# Tuning a nanobody against a Streptomyces carrier domain

The target was a carrier domain-containing protein from Streptomyces, of which this sequence may be just one domain. The site was a mostly helical surface with a short loop at one edge.

Target sequence: MFNGAANEAFSDVDGISRVIGAEMGDILSRVPLTPDEDFAASGGDSLRAVDLINRLVDRWHPVEGDAAERLRAALVTAVFDQATPGHLAAVVVAESRPPAT

Starting nanobody: QVQLVESGGGLVQAGDSLRLSCAASGRAFMLFGLGWFRQAPGKERERVASINWLLSSTDYADSVKGRFTISRDNAKRTLYLQMNTLKPEDTAVYYCAAGLVDSFDYWGQGTQVTVSS

Folding the sequences together gives this model.
Amino acid sequence: MFNGAANEAFSDVDGISRVIGAEMGDILSRVPLTPDEDFAASGGDSLRAVDLINRLVDRWHPVEGDAAERLRAALVTAVFDQATPGHLAAVVVAESRPPAT
Amino acid sequence: QVQLVESGGGLVQAGDSLRLSCAASGRAFMLFGLGWFRQAPGKERERVASINWLLSSTDYADSVKGRFTISRDNAKRTLYLQMNTLKPEDTAVYYCAAGLVDSFDYWGQGTQVTVSS
């Protein structure tokens, strides 16, 4: 059974998840969140979520434009739905591809 | 999963101050738009004050500018409306509301404020 392609693709997701968990931890003044720890349950709120979203957009789309705005909009929805490093990492990966026309 | 409960309404005299509270529970405090609305009998509901953290905006109705202040306490998960220099025309049911961005989809039950002259 081949699992290498999933691991290779998700090594980018896993790395992104660790970065996001560290950003969340920095905002909340604690150790990095694990991929399954929810930002809101760990003391986050919408004000701190703005800081988080801005940091993530600046990291992966630092130039203002359509790609940055798409990522920002996706992160706004994702943070409300499930604000975990794993979930947000998947959103970052999904918004890194060119949009369908 | 989103609950908003207002409190602090009552009967006051013109010129008095009153502070309304809105307790937010569930994921309500992860919403970026928060606000206070009011509805007087026979009138349409109107925005009184709102904050949007994503859009970096704070808005007040012209009739309350300088008298009312919206604020939040993240530790208590509470939105406030400080109402100073109350007038009889401020009499209404006041509602706490929240939404993800620029709409208000979640509402509390309302609290009555009555300002006698």

Every structure and every effect on binding described here came from computer prediction, not from a laboratory test. Numbering runs sequentially along each chain and follows no antibody scheme.

At the start, the binder's CDR1 loop lay across the site, with Phe32 against target Ser46, Ala49, Val50 and Val76. Binder Trp53 and Leu54 in CDR2 touched target Leu47 and Val76 respectively, while Leu100 in CDR3 met target Val76 and Phe80. Each variant was built on, and compared with, the best design so far, called the template.

## CDR1 and CDR2 on the helical face

With R27L/L54V, predicted binding became much looser. Binder Arg27 had formed a salt bridge with target Asp38 and hydrogen bonds to the backbone of Val79 and Phe80. Leucine can make neither, and a shorter valine at 54 might not reach target Val76. The variant had no reliable pose, so the cause stayed open.

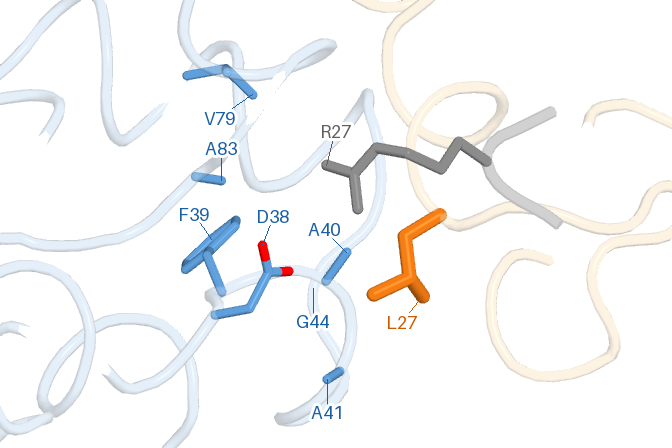
R27L laid onto the template's pose near target Asp38 and Val79, with the old side chain gray, the new one orange and target residues blue. Here and below, any dashes link polar atoms that lie close in one sampled model; the text counts only contacts that most of the models share.

R27H/F32Y drew a strongly unfavorable prediction, again without a trustworthy pose. Histidine is shorter than arginine and usually uncharged. Tyrosine added a hydroxyl to a ring resting on target Ala49, Val50 and Val76, where a polar group may have lacked a partner.

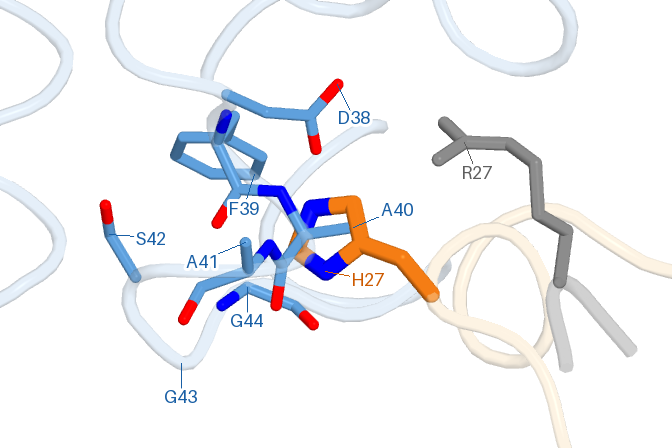
R27H laid onto the template's pose near target Asp38, Phe39 and Ala40.

With W53L/L54F, the binder was predicted to hold the target about as firmly. Its Leu53 gave up tryptophan's packing on target Leu47 and only grazed Ser46 and Val50, while its Phe54 reached beyond target Val76 to Val50 and Ile53. Gains and losses may have cancelled, and the template stayed.

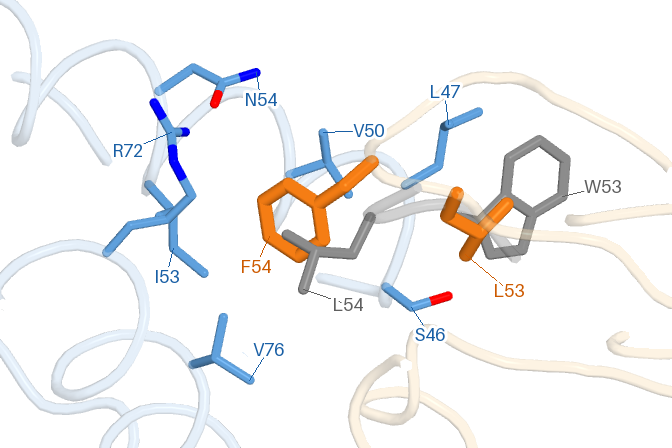
W53L/L54F beside target Leu47, Val50, Ile53 and Val76.

Introducing L31F/F32L/S103G gave far looser predicted binding and no dependable pose. Binder Leu31 had packed on target Phe80 and hydrogen-bonded to Ser46 through its backbone. Moving the aromatic ring from 32 to 31 kept the pair greasy but may have spoiled its fit. Binder Ser103 had made no lasting contact.

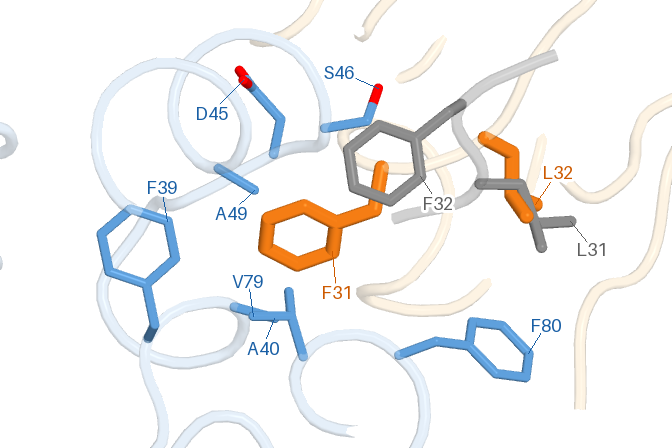
L31F/F32L laid onto the template's pose near target Ser46, Ala49 and Phe80.

For L31N/F32S, the computed call was strongly unfavorable, and the binder could not be placed with confidence. Small polar groups replaced the side chains covering target Val50, Val76 and Phe80, probably sacrificing the benefit of shielding that surface from water.

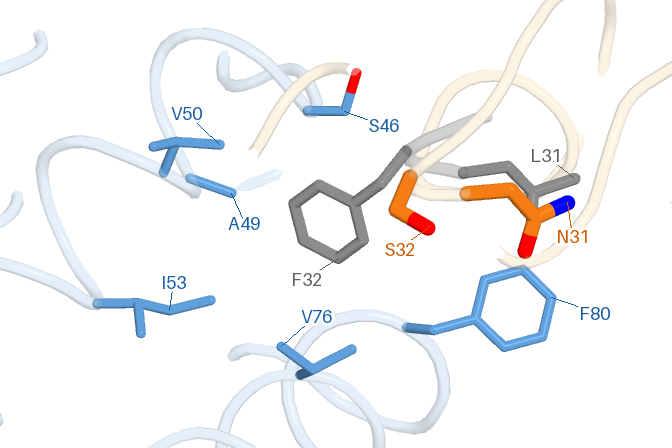
L31N/F32S laid onto the template's pose near target Val50, Val76 and Phe80.

With R27K/W53L/Y106W, the binder held the target more firmly in the prediction, and this became the template. Its Lys27 lacked the salt bridge to target Asp38 but hydrogen-bonded to the backbone of Phe80 and Asp81. Binder Trp106 packed on target Phe80, which tyrosine had only brushed, while Leu53 touched the target lightly. The broader ring at 106 was a plausible contributor, though it was not tested alone.

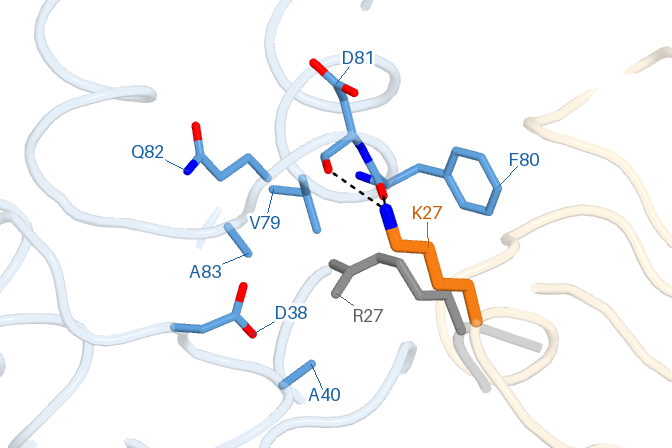
R27K beside target Asp38, Phe80 and Asp81.

G33L/L54M left predicted binding roughly steady and was not kept. Binder Met54 retained leucine's contacts with target Val50 and Val76 and added Ile53 and Arg72. Position 33 made no stable contact either way, and binder Phe29 lost its backbone-to-backbone hydrogen bond with target Ser46.

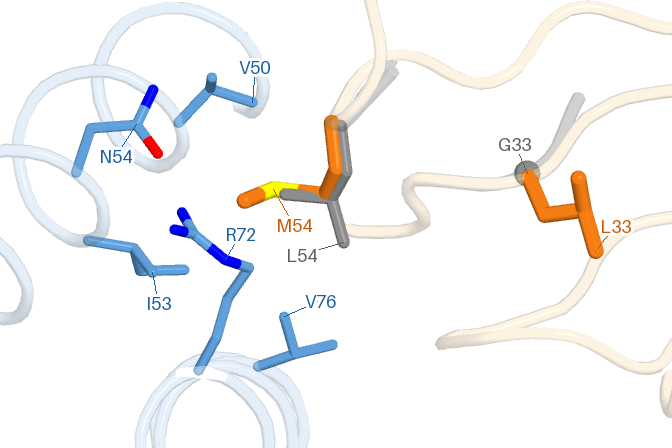
G33L/L54M with target Val50, Ile53, Arg72 and Val76.

F29I/L54M earned a favorable prediction and became the template. Binder Met54 made the same extended contacts, as suits a long, flexible, nonpolar side chain. Binder Ile29 dropped phenylalanine's packing on target Asp45 but kept the backbone-to-backbone bond to Ser46, and neighboring Met30 gained target Val79. Since L54M had brought no gain alongside G33L, the partner mutation seemed to matter, perhaps through how CDR1 sat.

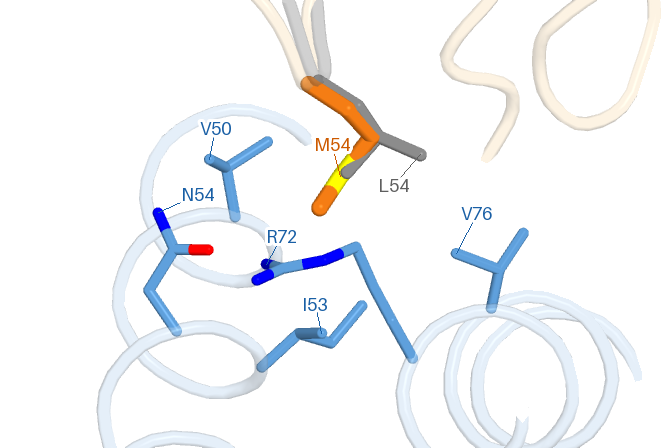
L54M beside target Val50, Ile53, Arg72 and Val76.

## The surface around target Val76 and Phe80

With F32Q/V101W, the binder was expected to hold the target far less firmly, and no convincing pose emerged. Glutamine put a polar amide where binder Phe32 had covered target Ala49, Val50, Ile53 and Val76. Tryptophan may also have been too bulky for the spot where binder Val101 met target Val76.

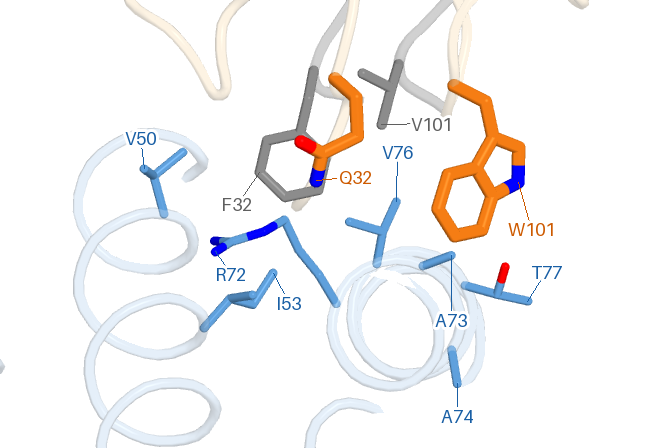
F32Q/V101W laid onto the template's pose near target Val50, Ile53 and Val76.

Introducing L53F/W106F loosened predicted binding sharply, leaving no reliable pose. Phenylalanine at 106 offered target Phe80 a smaller ring than tryptophan had. Binder Leu53 had only skimmed the target, and the starting design had accommodated tryptophan there, so bulk alone at 53 was a poor explanation.

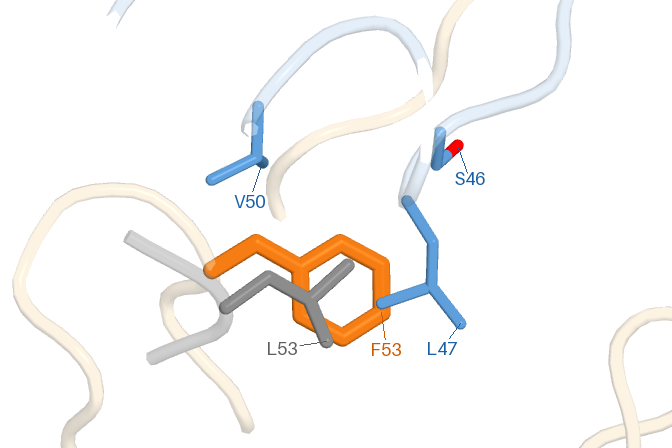
L53F beside target Ser46, Leu47 and Val50.

The computed verdict on I29R/L31F/F32W was strongly unfavorable. Binder Trp32 actually touched more than phenylalanine had, adding target Val79, Phe80 and a hydrogen bond to the Val76 backbone. But binder Arg29 traded the Ser46 bond for one to the target's Phe80 backbone, Phe31 only grazed Phe80, and Val2 and Lys27 lost their packing on it. The loop seemed to have shifted at the expense of its other contacts.

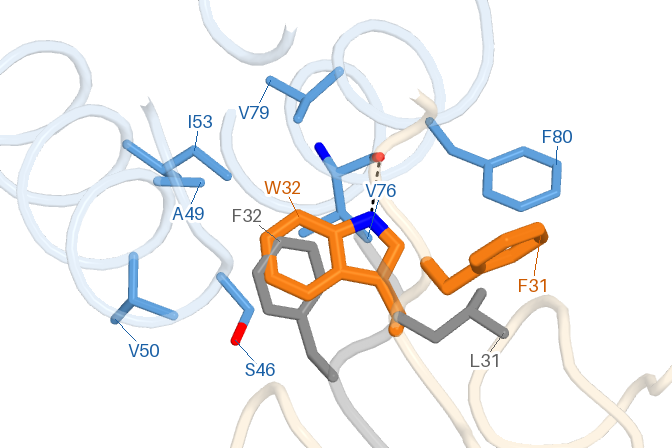
L31F/F32W beside target Ser46, Val76, Val79 and Phe80.

With K27D/G33L, the modelled binder held the target more firmly, and both mutations entered the template. Binder Asp27 gave up lysine's contacts with target Phe80 and Asp81, and neither new residue touched the target steadily. Elsewhere, binder Val101 gained target Ala73 while Leu100 lost Val76. These contacts did not explain the gain, but they showed that a positive charge at 27 was dispensable in this template.

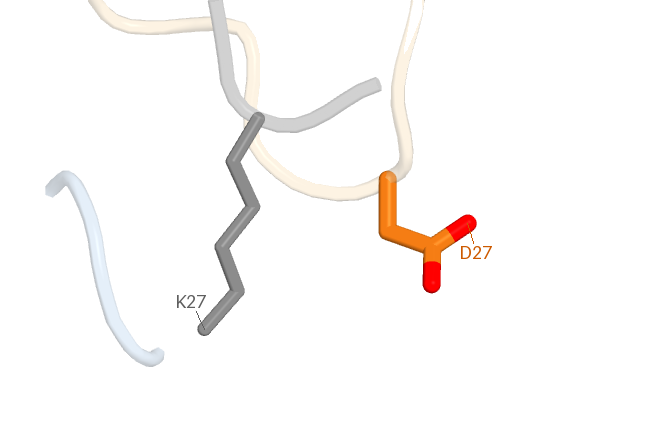
K27D with the earlier binder laid onto the new pose, and no target residue close enough to be drawn.

Introducing A28P/L100V made predicted binding much looser, with no credible pose. Valine shortened the side chain that binder Leu100 had rested on target Phe80. Binder Ala28 had no stable contact, but proline restricts the backbone and could have bent CDR1.

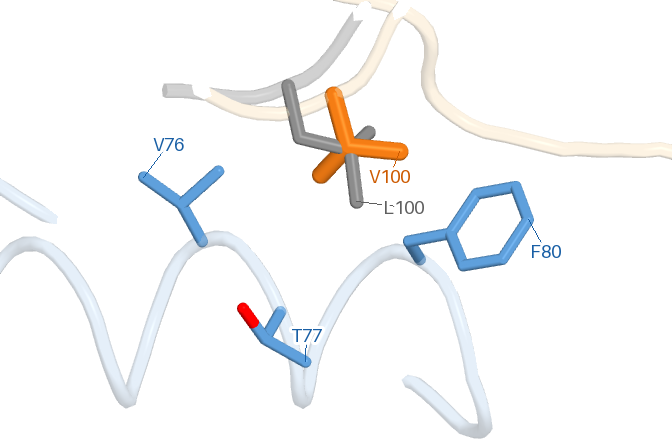
L100V beside target Val76, Thr77 and Phe80.

## The target's Ser46 and Phe80 flanks

L31I/L53K was predicted to be strongly unfavorable and yielded no settled pose. Isoleucine branches closer to the backbone than leucine, which may have disturbed binder residue 31's hold on target Ser46 and Phe80. Lysine at 53 brought a charge next to the target's nonpolar Leu47 and Val50.

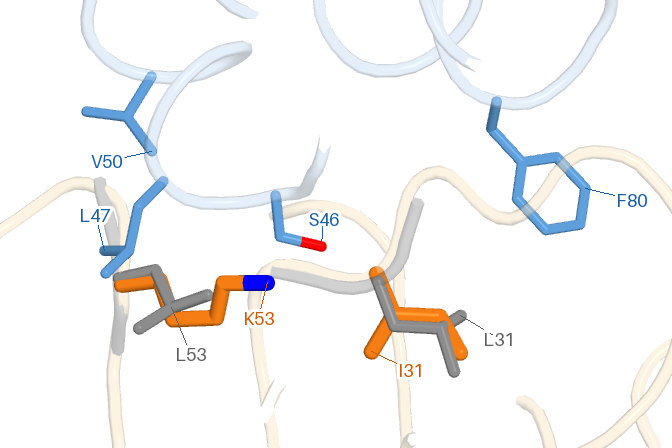
L31I/L53K laid onto the template's pose near target Ser46, Leu47, Val50 and Phe80.

With L53D/L100D, the binder's predicted hold was far weaker and its placement uncertain. One leucine had lain near target Leu47 and Val50, the other against Phe80. Aspartate is costly to strip of water, and those side chains could probably offer it little in return.

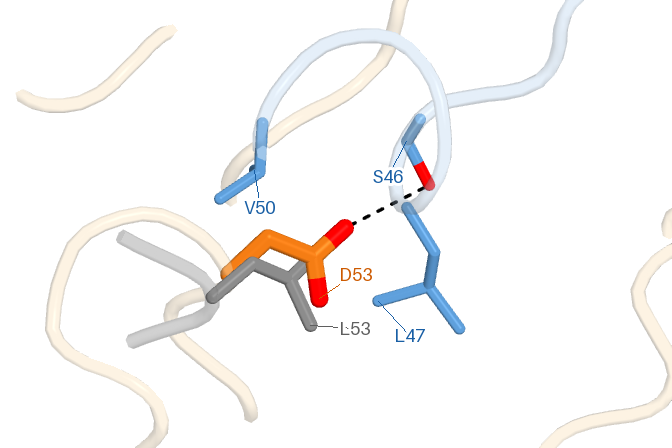
L53D beside target Ser46, Leu47 and Val50.

Introducing A28G/L31P/L100W gave much looser computed binding and no trustworthy pose. Glycine and proline could have reshaped the binder backbone where Leu31 bonded to target Ser46. Tryptophan at 100 may have crowded target Phe80, already shared by binder Val2, Leu31 and Trp106.

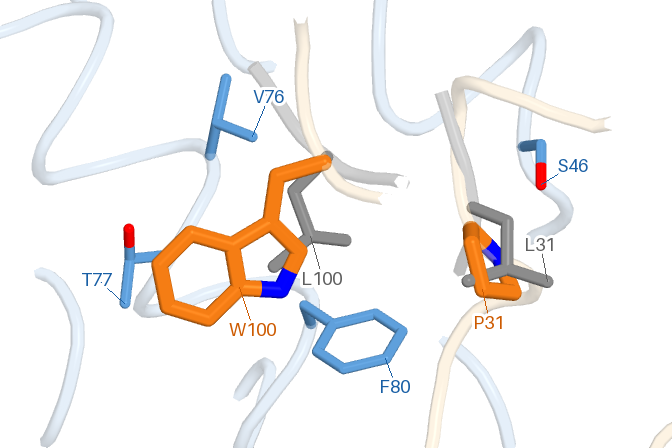
L31P/L100W with target Ser46, Val76, Thr77 and Phe80.

For V101T/W106M, the prediction was strongly unfavorable. The binder's more polar Thr101 kept target Val76 but lost Ala73, and Met106 no longer held Phe80. Binder Val2 also came off target Phe80, and Phe32 off target Ile53, suggesting that the nonpolar packing had loosened beyond the mutated positions.

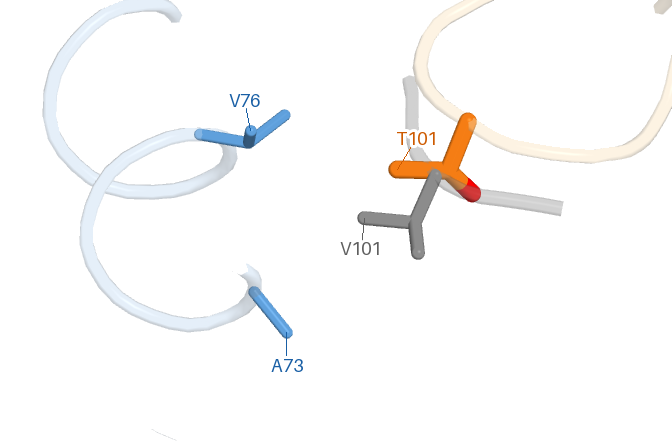
V101T beside target Ala73 and Val76.

With M30H/L31H/V101I, the binder was predicted to grip much less firmly and had no dependable pose. Binder Met30 had fitted among target Phe39, Ala40, Gly44, Asp45 and Val79. Rigid, polar histidines may have been poor substitutes for it and for Leu31 on target Phe80, while isoleucine added bulk against target Ala73 and Val76.

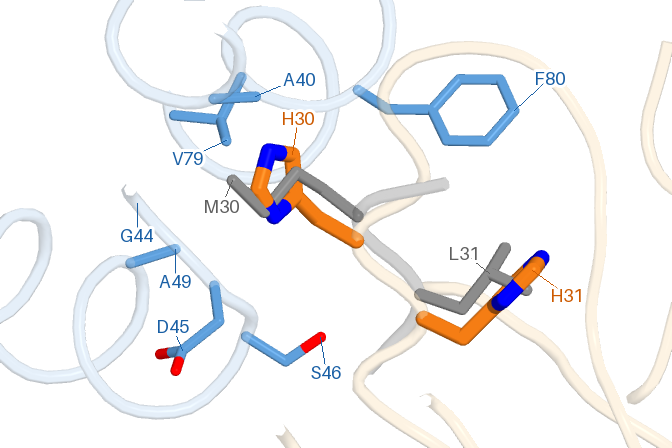
M30H/L31H laid onto the template's pose near target Ala40, Asp45, Val79 and Phe80.

Introducing L53Y/L100I produced far looser predicted binding, again without a reliable pose. Tyrosine placed a ring and hydroxyl near target Leu47 and Val50. Isoleucine preserved the size and greasiness of binder Leu100, so if that mutation contributed, shape against target Phe80 was the likely issue.

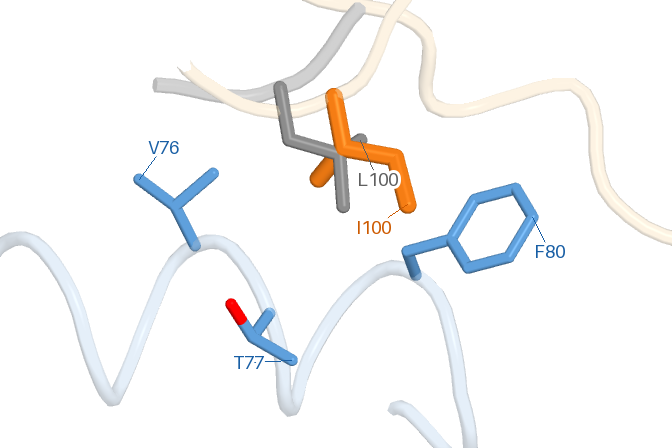
L100I beside target Val76, Thr77 and Phe80.

## The whole interface

The best design was the template reached with K27D/G33L, carrying R27D/F29I/G33L/W53L/L54M/Y106W relative to the start. It had a confidently modelled interface and was predicted to bind far better than the starting nanobody.

Final sequence: QVQLVESGGGLVQAGDSLRLSCAASGDAIMLFLLGWFRQAPGKERERVASINLMLSSTDYADSVKGRFTISRDNAKRTLYLQMNTLKPEDTAVYYCAAGLVDSFDWWGQGTQVTVSS

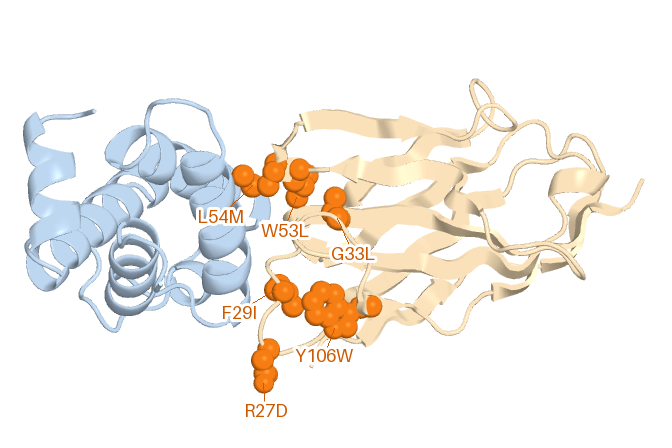
The final complex, with the target pale blue, the binder pale orange and side chains that differ from the start as orange spheres.

Mutations always came in groups, so preferences at single positions remain inferences. The predictions favored close-fitting nonpolar side chains. On the binder, Phe32 covered target Ala49, Val50, Ile53 and Val76, with a flexible Met54 alongside and a compact Val101 on target Ala73 and Val76. Binder Val2, Leu31, Leu100 and a broad Trp106 gathered around target Phe80, and Met30 lay between the target's loop and Val79. Hydrogen bonds ran from the binder's Leu31 backbone to target Ser46 and from framework Asn74 to target Asp45, while the binder's Arg72 packed on target Leu47.

The predictions favored leaving binder Leu31, Phe32, Leu100 and Val101 alone, since every variant that altered one fared far worse, even with similar replacements. They also favored keeping Leu53 and Trp106 once installed, and avoiding prolines in CDR1 and polar or charged groups against the nonpolar face. The salt bridge to target Asp38 was not needed. What this target appeared to want was well-matched hydrophobic shapes over Val50, Val76 and Phe80, with hydrogen bonds at the edge by Asp45 and Ser46.